How does a binder grip a site made mostly of loops? The target, a thiol-disulfide isomerase or thioredoxin from Natronoarchaeaceae, presents exposed backbone that needs hydrogen-bond partners, alongside oily and charged side chains that need quite different neighbors. Every effect described here comes from computed structures and computed outcomes, and none is confirmed by experiment.

The target sequence: MTVTLKDFYADWCGPCKTQDPILEEIEEEWEDRFDLEKVNVDEQQDIANEYQVRSLPTLIVENEDGIVERFVGVTQREDIEDALESAGA

The starting nanobody: QVQLQESGGGLVQAGGSLRLSCAASGNDFVSLRDGWYRQAPGKEREFVAAIYYGGSTDYADSVKGRFTISRDNAKNTVYLQMNSLKPEDTAVYYCASGFDTYWGQGTQVTVSS

This is the structural model for those sequences.
């Protein structure tokens, strides 16, 4: 099962900077168990529209079957890890 | 939860100006689209103005050239500058955030002749 965590952000988004170190810790510990995709909404507006991103940061956990979980705003490590496990990572 | 607090409404003479503010509580997210809507007595709520994260704006035809939407990202606050007010602008004005996901309580604007 290919599991992707999409992190929708922008350079001007203060809360996104709070989210970044949390994601870095998860990526370090989970290694190749999932793919982290950083999506800059200023550069990739079509992707942000496709996922109906309305606020930043938005985290989307998905696998081959589709979206498993969506988080709006700064999200704590435990909730993200639970979603990754639920997606098959 | 996101809470929106509107302010700046009131009574003003035709031709006058008002500035509405909408402050969002919390710093754990930023909205990609904020807007203002209004509802006059006996009418459906109608779109007034929107501002997008990239800075682009959109306005209802009835307010173009008179109203200006803006945003202060540091204060997480959206503004509506209303100039050259007309009696037909009388309504309860609502702010909306996150592509109309969150709504304020509304603030009354009354424009007298």
């Amino acid at each position: 099962m290919t599991v992707t965590l999409k992190d929708f952000y922008a350079d001007w988004c203060g809360p996104c900077k709070t989210q970044d170190p949390i994601l870095e810790e998860i990526e370090e510990e989970w290694e190749d168990r999932f793919d982290l995709e950083k999506v800059n909404v200023d550069e990739q507006q079509d992707i942000a529209n496709e996922y109906q991103v309305r606020s930043l940061p938005t985290l989307i956990v998905e696998n081959e079957d589709g979206i498993v979980e969506r988080f709006v705003g700064v999200t704590q490590r435990e909730d993200i890890e639970d979603a990754l496990e639920s997606a098959g990572a | 939860q996101v809470q929106l607090q509107e302010s700046g409404g009131g009574l003003v003479q035709a031709g006058g100006s008002l500035r509405l503010s909408c402050a969002a509580s919390g710093n754990d997210f930023v909205s990609l689209r904020d807007g203002w809507y209004r509802q006059a007595p006996g009418k459906e709520r109608e779109f007034v103005a929107a501002i997008y994260y990239g800075g682009s704006t959109d306005y209802a035809d009835s307010v173009k050239g008179r109203f200006t939407i803006s945003r202060d990202n540091a204060k997480n606050t959206v503004y509506l500058q209303m100039n050259s007010l007309k009696p037909e602008d009388t309504a309860v004005y609502y702010c909306a955030s996150g592509f109309d996901t969150y709504w304020g309580q509304g603030t009354q604007v009354t424009v007298s002749s």

Residues are numbered sequentially along each chain, with no antibody numbering scheme. At the start, the binder's CDR1 forms backbone hydrogen bonds from D28, V30 and L32 to the target's V74, L56 and R54, respectively. Y53 in CDR2 lies against target W12, and F99 in CDR3 against target R54. Each variant is compared with the parent sequence, the best design so far, and substitutions are always in the binder.

## Lysine at 33

What does R to K at position 33 do? Computed binding stays about level. Both side chains only graze target R54 from CDR1, and the positive charge is preserved, so little changes at the interface.

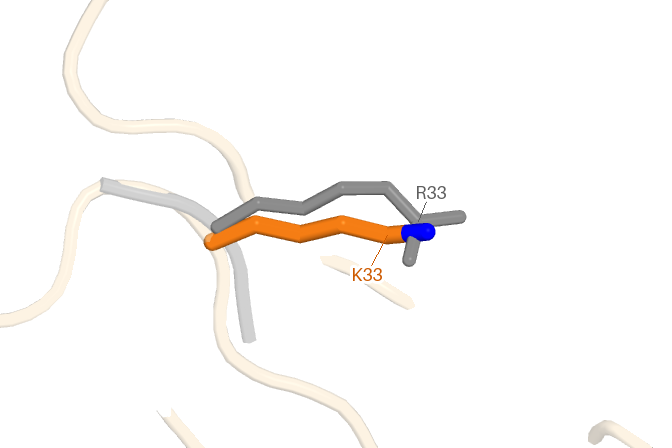
R to K at position 33, with the old side chain gray and the new one orange; target residues would be blue, but none is close enough to be drawn. In every panel, a dashed line is a polar contact in that particular model; a bond that most other predictions lack is treated as absent in the text.

## Phenylalanine at 32

How does L to F at position 32 fare? Predicted binding is essentially unchanged. The ring keeps leucine's contacts with target W12, R54 and L56 and the backbone bond to R54, but gives up V53 and S55. Binder V30 loses packing against target C13 and L56, while binder N27 gains contacts along target V72 to V74, so gains may offset losses.

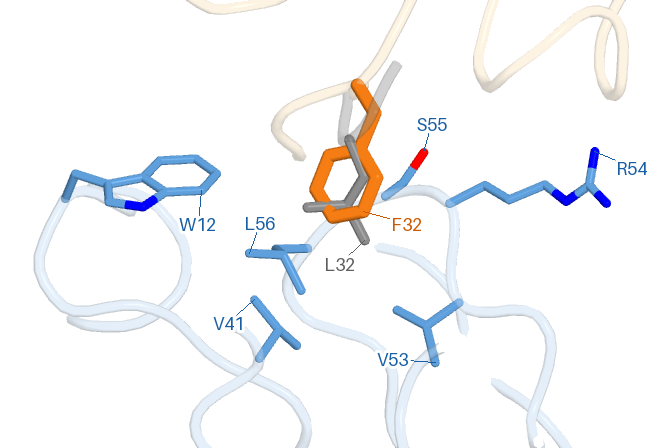
L to F at position 32, with target W12 and V53 through L56.

## Phenylalanine at 53

Does Y to F at position 53 matter? The variant is expected to bind about as well as the parent sequence. Without its hydroxyl, the ring still rests against target W12, V41 and D42, and adds Q45. The hydroxyl appears dispensable.

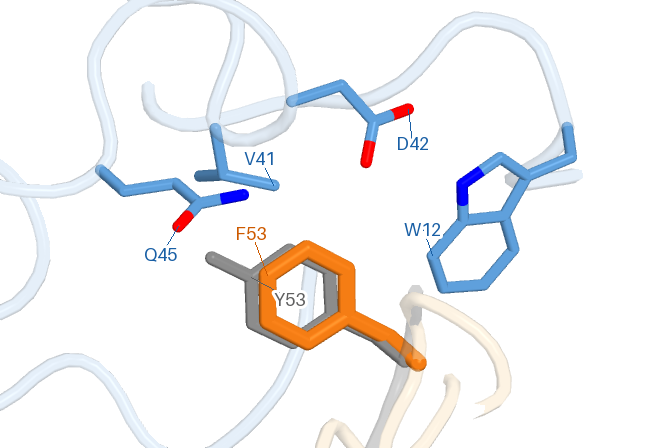
Y to F at position 53, with target W12, V41, D42 and Q45.

## Isoleucine at 32

What about L to I at position 32? This is a poorer predicted binder. Leucine nestles between target W12 and the V53 to L56 loop, whereas the variant cannot be placed with confidence. Isoleucine branches closer to the backbone and may fit differently in these surroundings, but no contacts are available to test that idea.

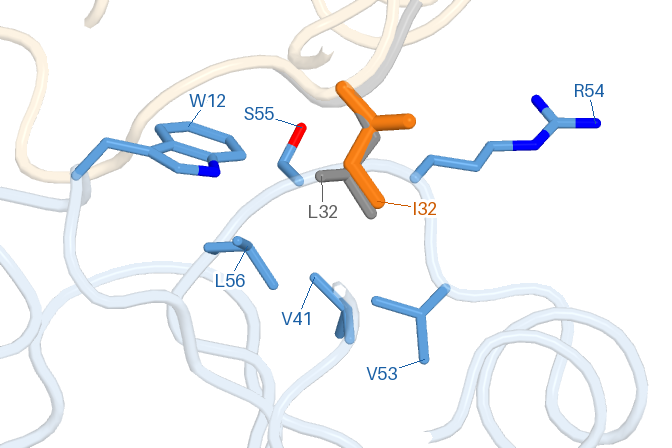
L to I at position 32, with target W12, V41 and V53 through L56.

## Positions 28, 53 and 101

What follows from D to M at position 28, Y to E at position 53 and T to G at position 101? Computed binding goes down, and no reliable complex emerges. In the parent sequence, D28 meets target V74, Y53 meets W12 and D42, and T101 brushes R54. A glutamate near the acidic target D42 could be unfavorable, but no single substitution can be blamed.

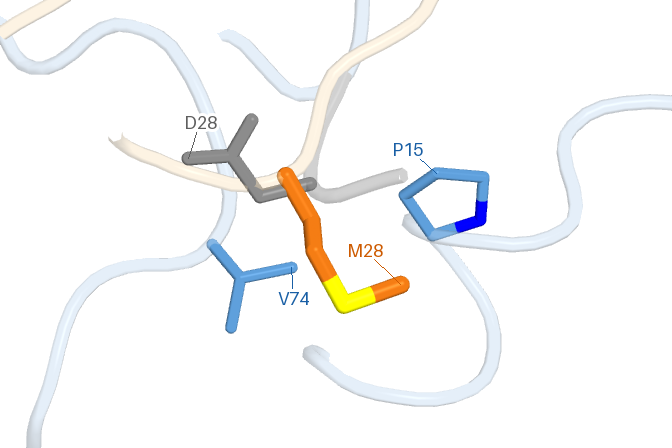
D to M at position 28, with target P15 and V74.

## Positions 32, 98 and 99

How do L to V at position 32, G to P at position 98 and F to L at position 99 work together? They are predicted to diminish binding sharply, leaving the binder's placement uncertain. All three original residues touch target R54, G98 only lightly. Smaller side chains at 32 and 99 and a constrained backbone at 98 may disturb that region, though their effects cannot be separated.

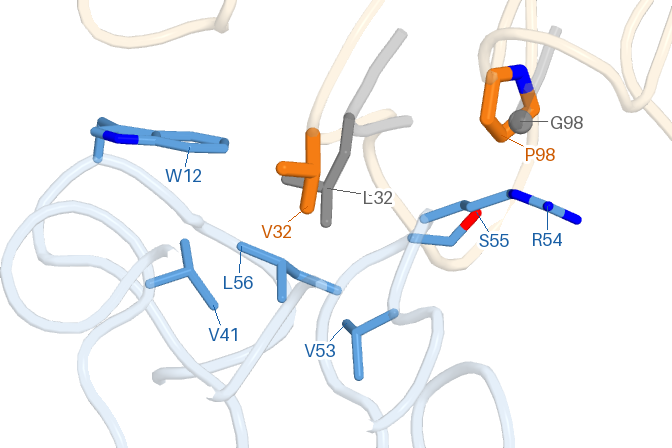
L to V at position 32 and G to P at position 98, with target W12 and V53 through L56.

## Alanine at 98

What happens with G to A at position 98? Computed binding goes up greatly, and this variant becomes the parent sequence. Glycine only skims target R54 and S55, while alanine sits against R54. Binder D100 also gains a salt bridge to R54, D28 another hydrogen bond to the target V74 backbone, and F29 a contact with V72. Replacing flexible glycine may steady CDR3 and help seat the neighboring CDR1.

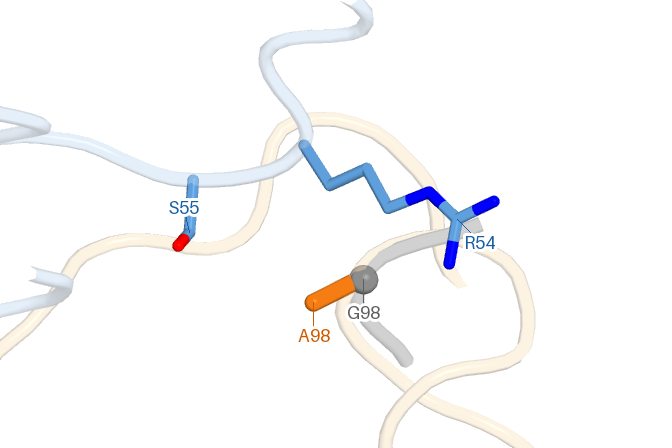
G to A at position 98, with target R54 and S55.

## Phenylalanine at 30

What is the effect of V to F at position 30? The variant is expected to be a much weaker binder. Valine fits against target W12 and P15; phenylalanine keeps W12 and the backbone bond to L56 but loses P15. Binder D28 and F29 also lose contacts along target V72 to V74, suggesting that the bulky ring displaces CDR1.

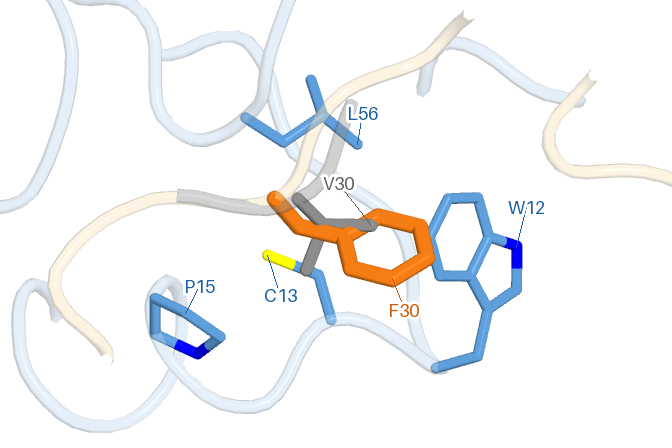
V to F at position 30, with target W12, C13, P15 and L56.

## Position 53 revisited

What does Y to F at position 53 do alongside A98? Again, computed binding hardly moves. Either ring lies against target W12. The salt bridge from binder D100 to target R54 disappears without an evident cost, so it may not be essential.

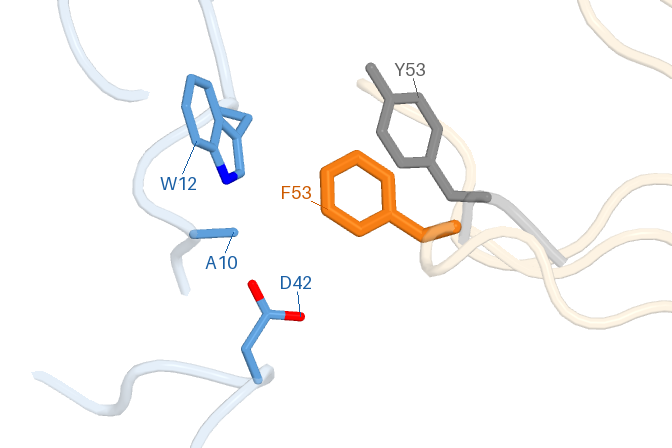
Y to F at position 53, with target A10, W12 and D42.

## Glutamine at 31

How does S to Q at position 31 turn out? It makes a far poorer predicted binder, with no dependable bound arrangement. Serine makes only glancing contact with target R54 and S55, which does not explain such a loss. It does lie between binder V30 and L32, both bonded to the target's backbone, where a longer side chain might disrupt the loop.

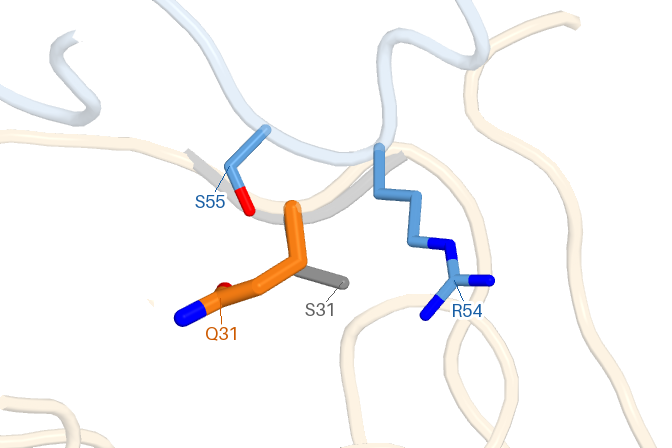
S to Q at position 31, with target R54 and S55.

## Proline at 29

What comes of F to P at position 29? It is predicted to boost binding and is carried into the parent sequence. Proline keeps phenylalanine's contacts with target S55 and V72. Binder D28 gains contact with target P15 and loses its backbone-to-backbone bond with V74, though its other hydrogen bond there remains. Proline restricts backbone rotation, so it may hold CDR1 in a suitable shape.

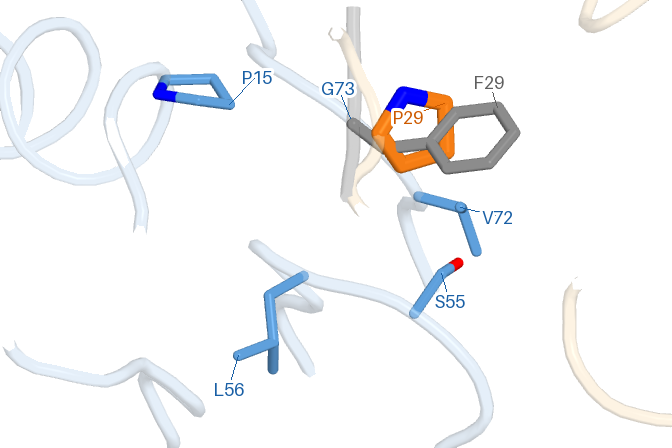
F to P at position 29, with target P15, S55, L56, V72 and G73.

## Leucine at 99

What does F to L at position 99 do alone? Computed binding goes down steeply. Leucine still touches target R54, but the salt bridge from binder D100 is lost. Since that bridge has vanished harmlessly before, the likelier cause is the missing aromatic ring, whose flat face can complement arginine's planar, charged tip.

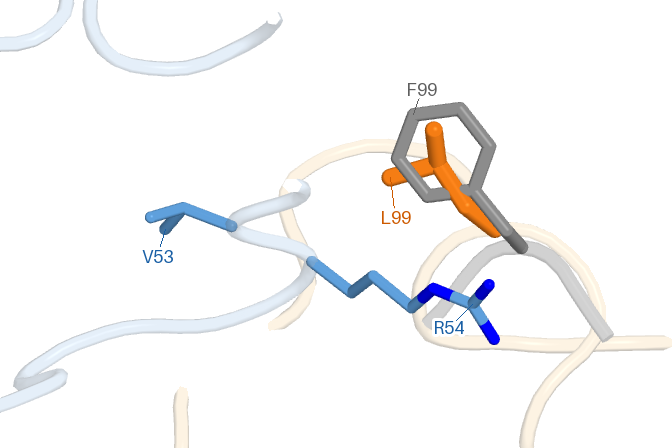
F to L at position 99, with target V53 and R54.

## Positions 30, 53 and 99

What results from V to W at position 30, Y to I at position 53 and F to W at position 99? The variant is expected to be a far weaker binder, and its docking is unresolved. The original V30 and Y53 both touch target W12, and F99 touches R54. Crowding at 30 would agree with the phenylalanine result there, but the other substitutions may contribute.

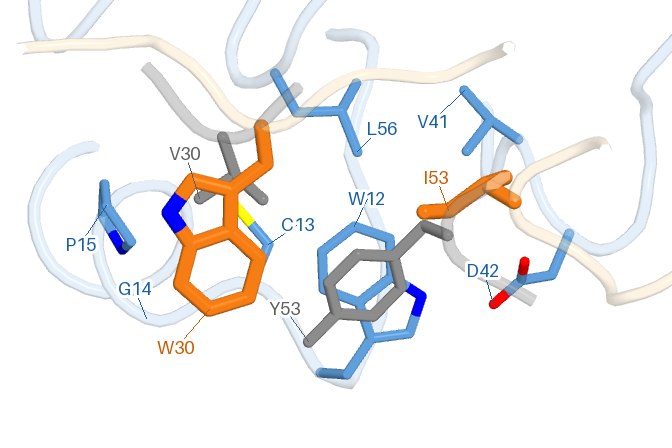
V to W at position 30 and Y to I at position 53, with target W12 through P15, V41, D42 and L56.

## Serine at 98

Does A to S at position 98 make a difference? Predicted binding holds roughly steady, and alanine stays. Serine rests against target R54 just as alanine does, suggesting that this small side chain need not be nonpolar.

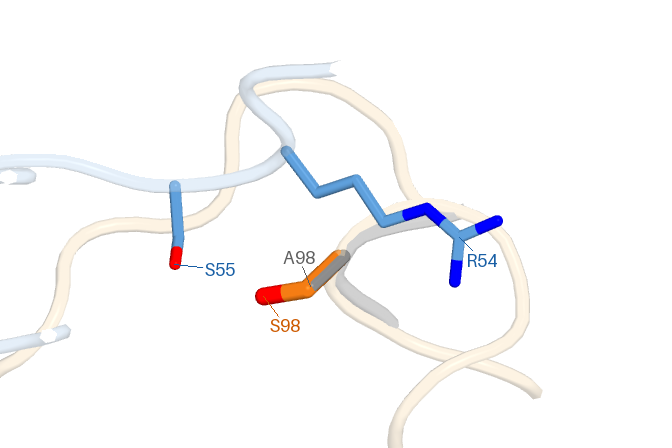
A to S at position 98, with target R54 and S55.

## Positions 32, 53 and 56

How do L to I at position 32, Y to R at position 53 and S to G at position 56 combine? They give a better predicted binder, the new parent sequence. I32 keeps all of leucine's contacts and adds target V41. Binder R53 lies against target W12, possibly a cation-aromatic pairing, while position 56 has no lasting target contact before or after. No substitution can take sole credit, and isoleucine's earlier setback suggests that its effect depends on the surrounding sequence.

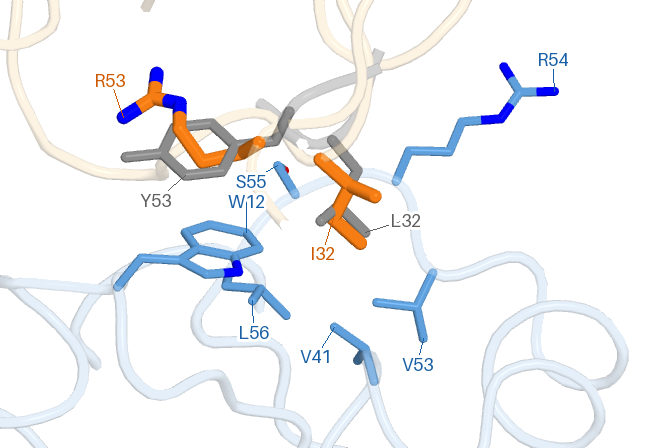
L to I at position 32 and Y to R at position 53, with target W12, V41 and V53 through L56.

## Aspartate at 98

What about A to D at position 98? Computed binding is about the same, so alanine is retained. Aspartate trades contact with target R54 for a hydrogen bond to S55, and binder D100 loses its salt bridge to R54. The new bond may compensate for those losses.

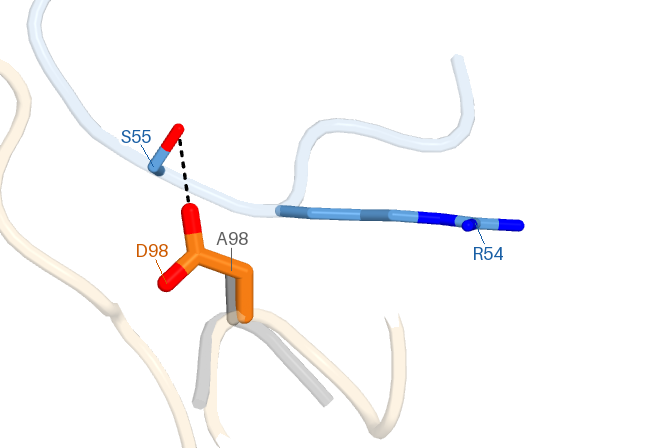
A to D at position 98, with target R54 and S55.

## What does this target want?

The best design overall carries P29, I32, R53, G56 and A98. It is a far better predicted binder than the start, with a confidently modelled interface.

Its sequence: QVQLQESGGGLVQAGGSLRLSCAASGNDPVSIRDGWYRQAPGKEREFVAAIYRGGGTDYADSVKGRFTISRDNAKNTVYLQMNSLKPEDTAVYYCASAFDTYWGQGTQVTVSS

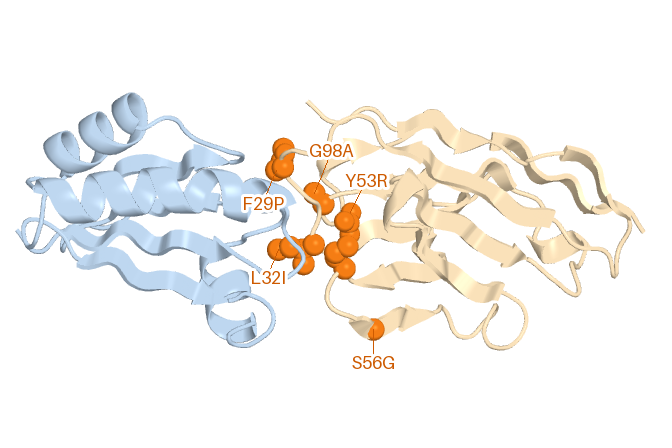
The whole final complex, with the target pale blue, the binder pale orange and side chains that differ from the start as orange spheres.

The predictions favor a CDR1 that pairs its backbone with target L56 and R54 through binder positions 30 and 32. They favor compact valine at 30 against target W12 and P15, a sizable hydrophobic residue at 32, and proline at 29, with D28 bonding to target V74. At binder position 53, a ring suits target W12, as does arginine in the combination tried.

Around target R54, they favor phenylalanine at binder position 99 and a small side chain at 98, where serine and aspartate do about as well as alanine. The salt bridge from binder D100 appears optional. They argue against a bulky ring at 30, glutamine at 31, glycine at 98 and leucine at 99, and against assuming that isoleucine at 32 will help without its accompanying substitutions.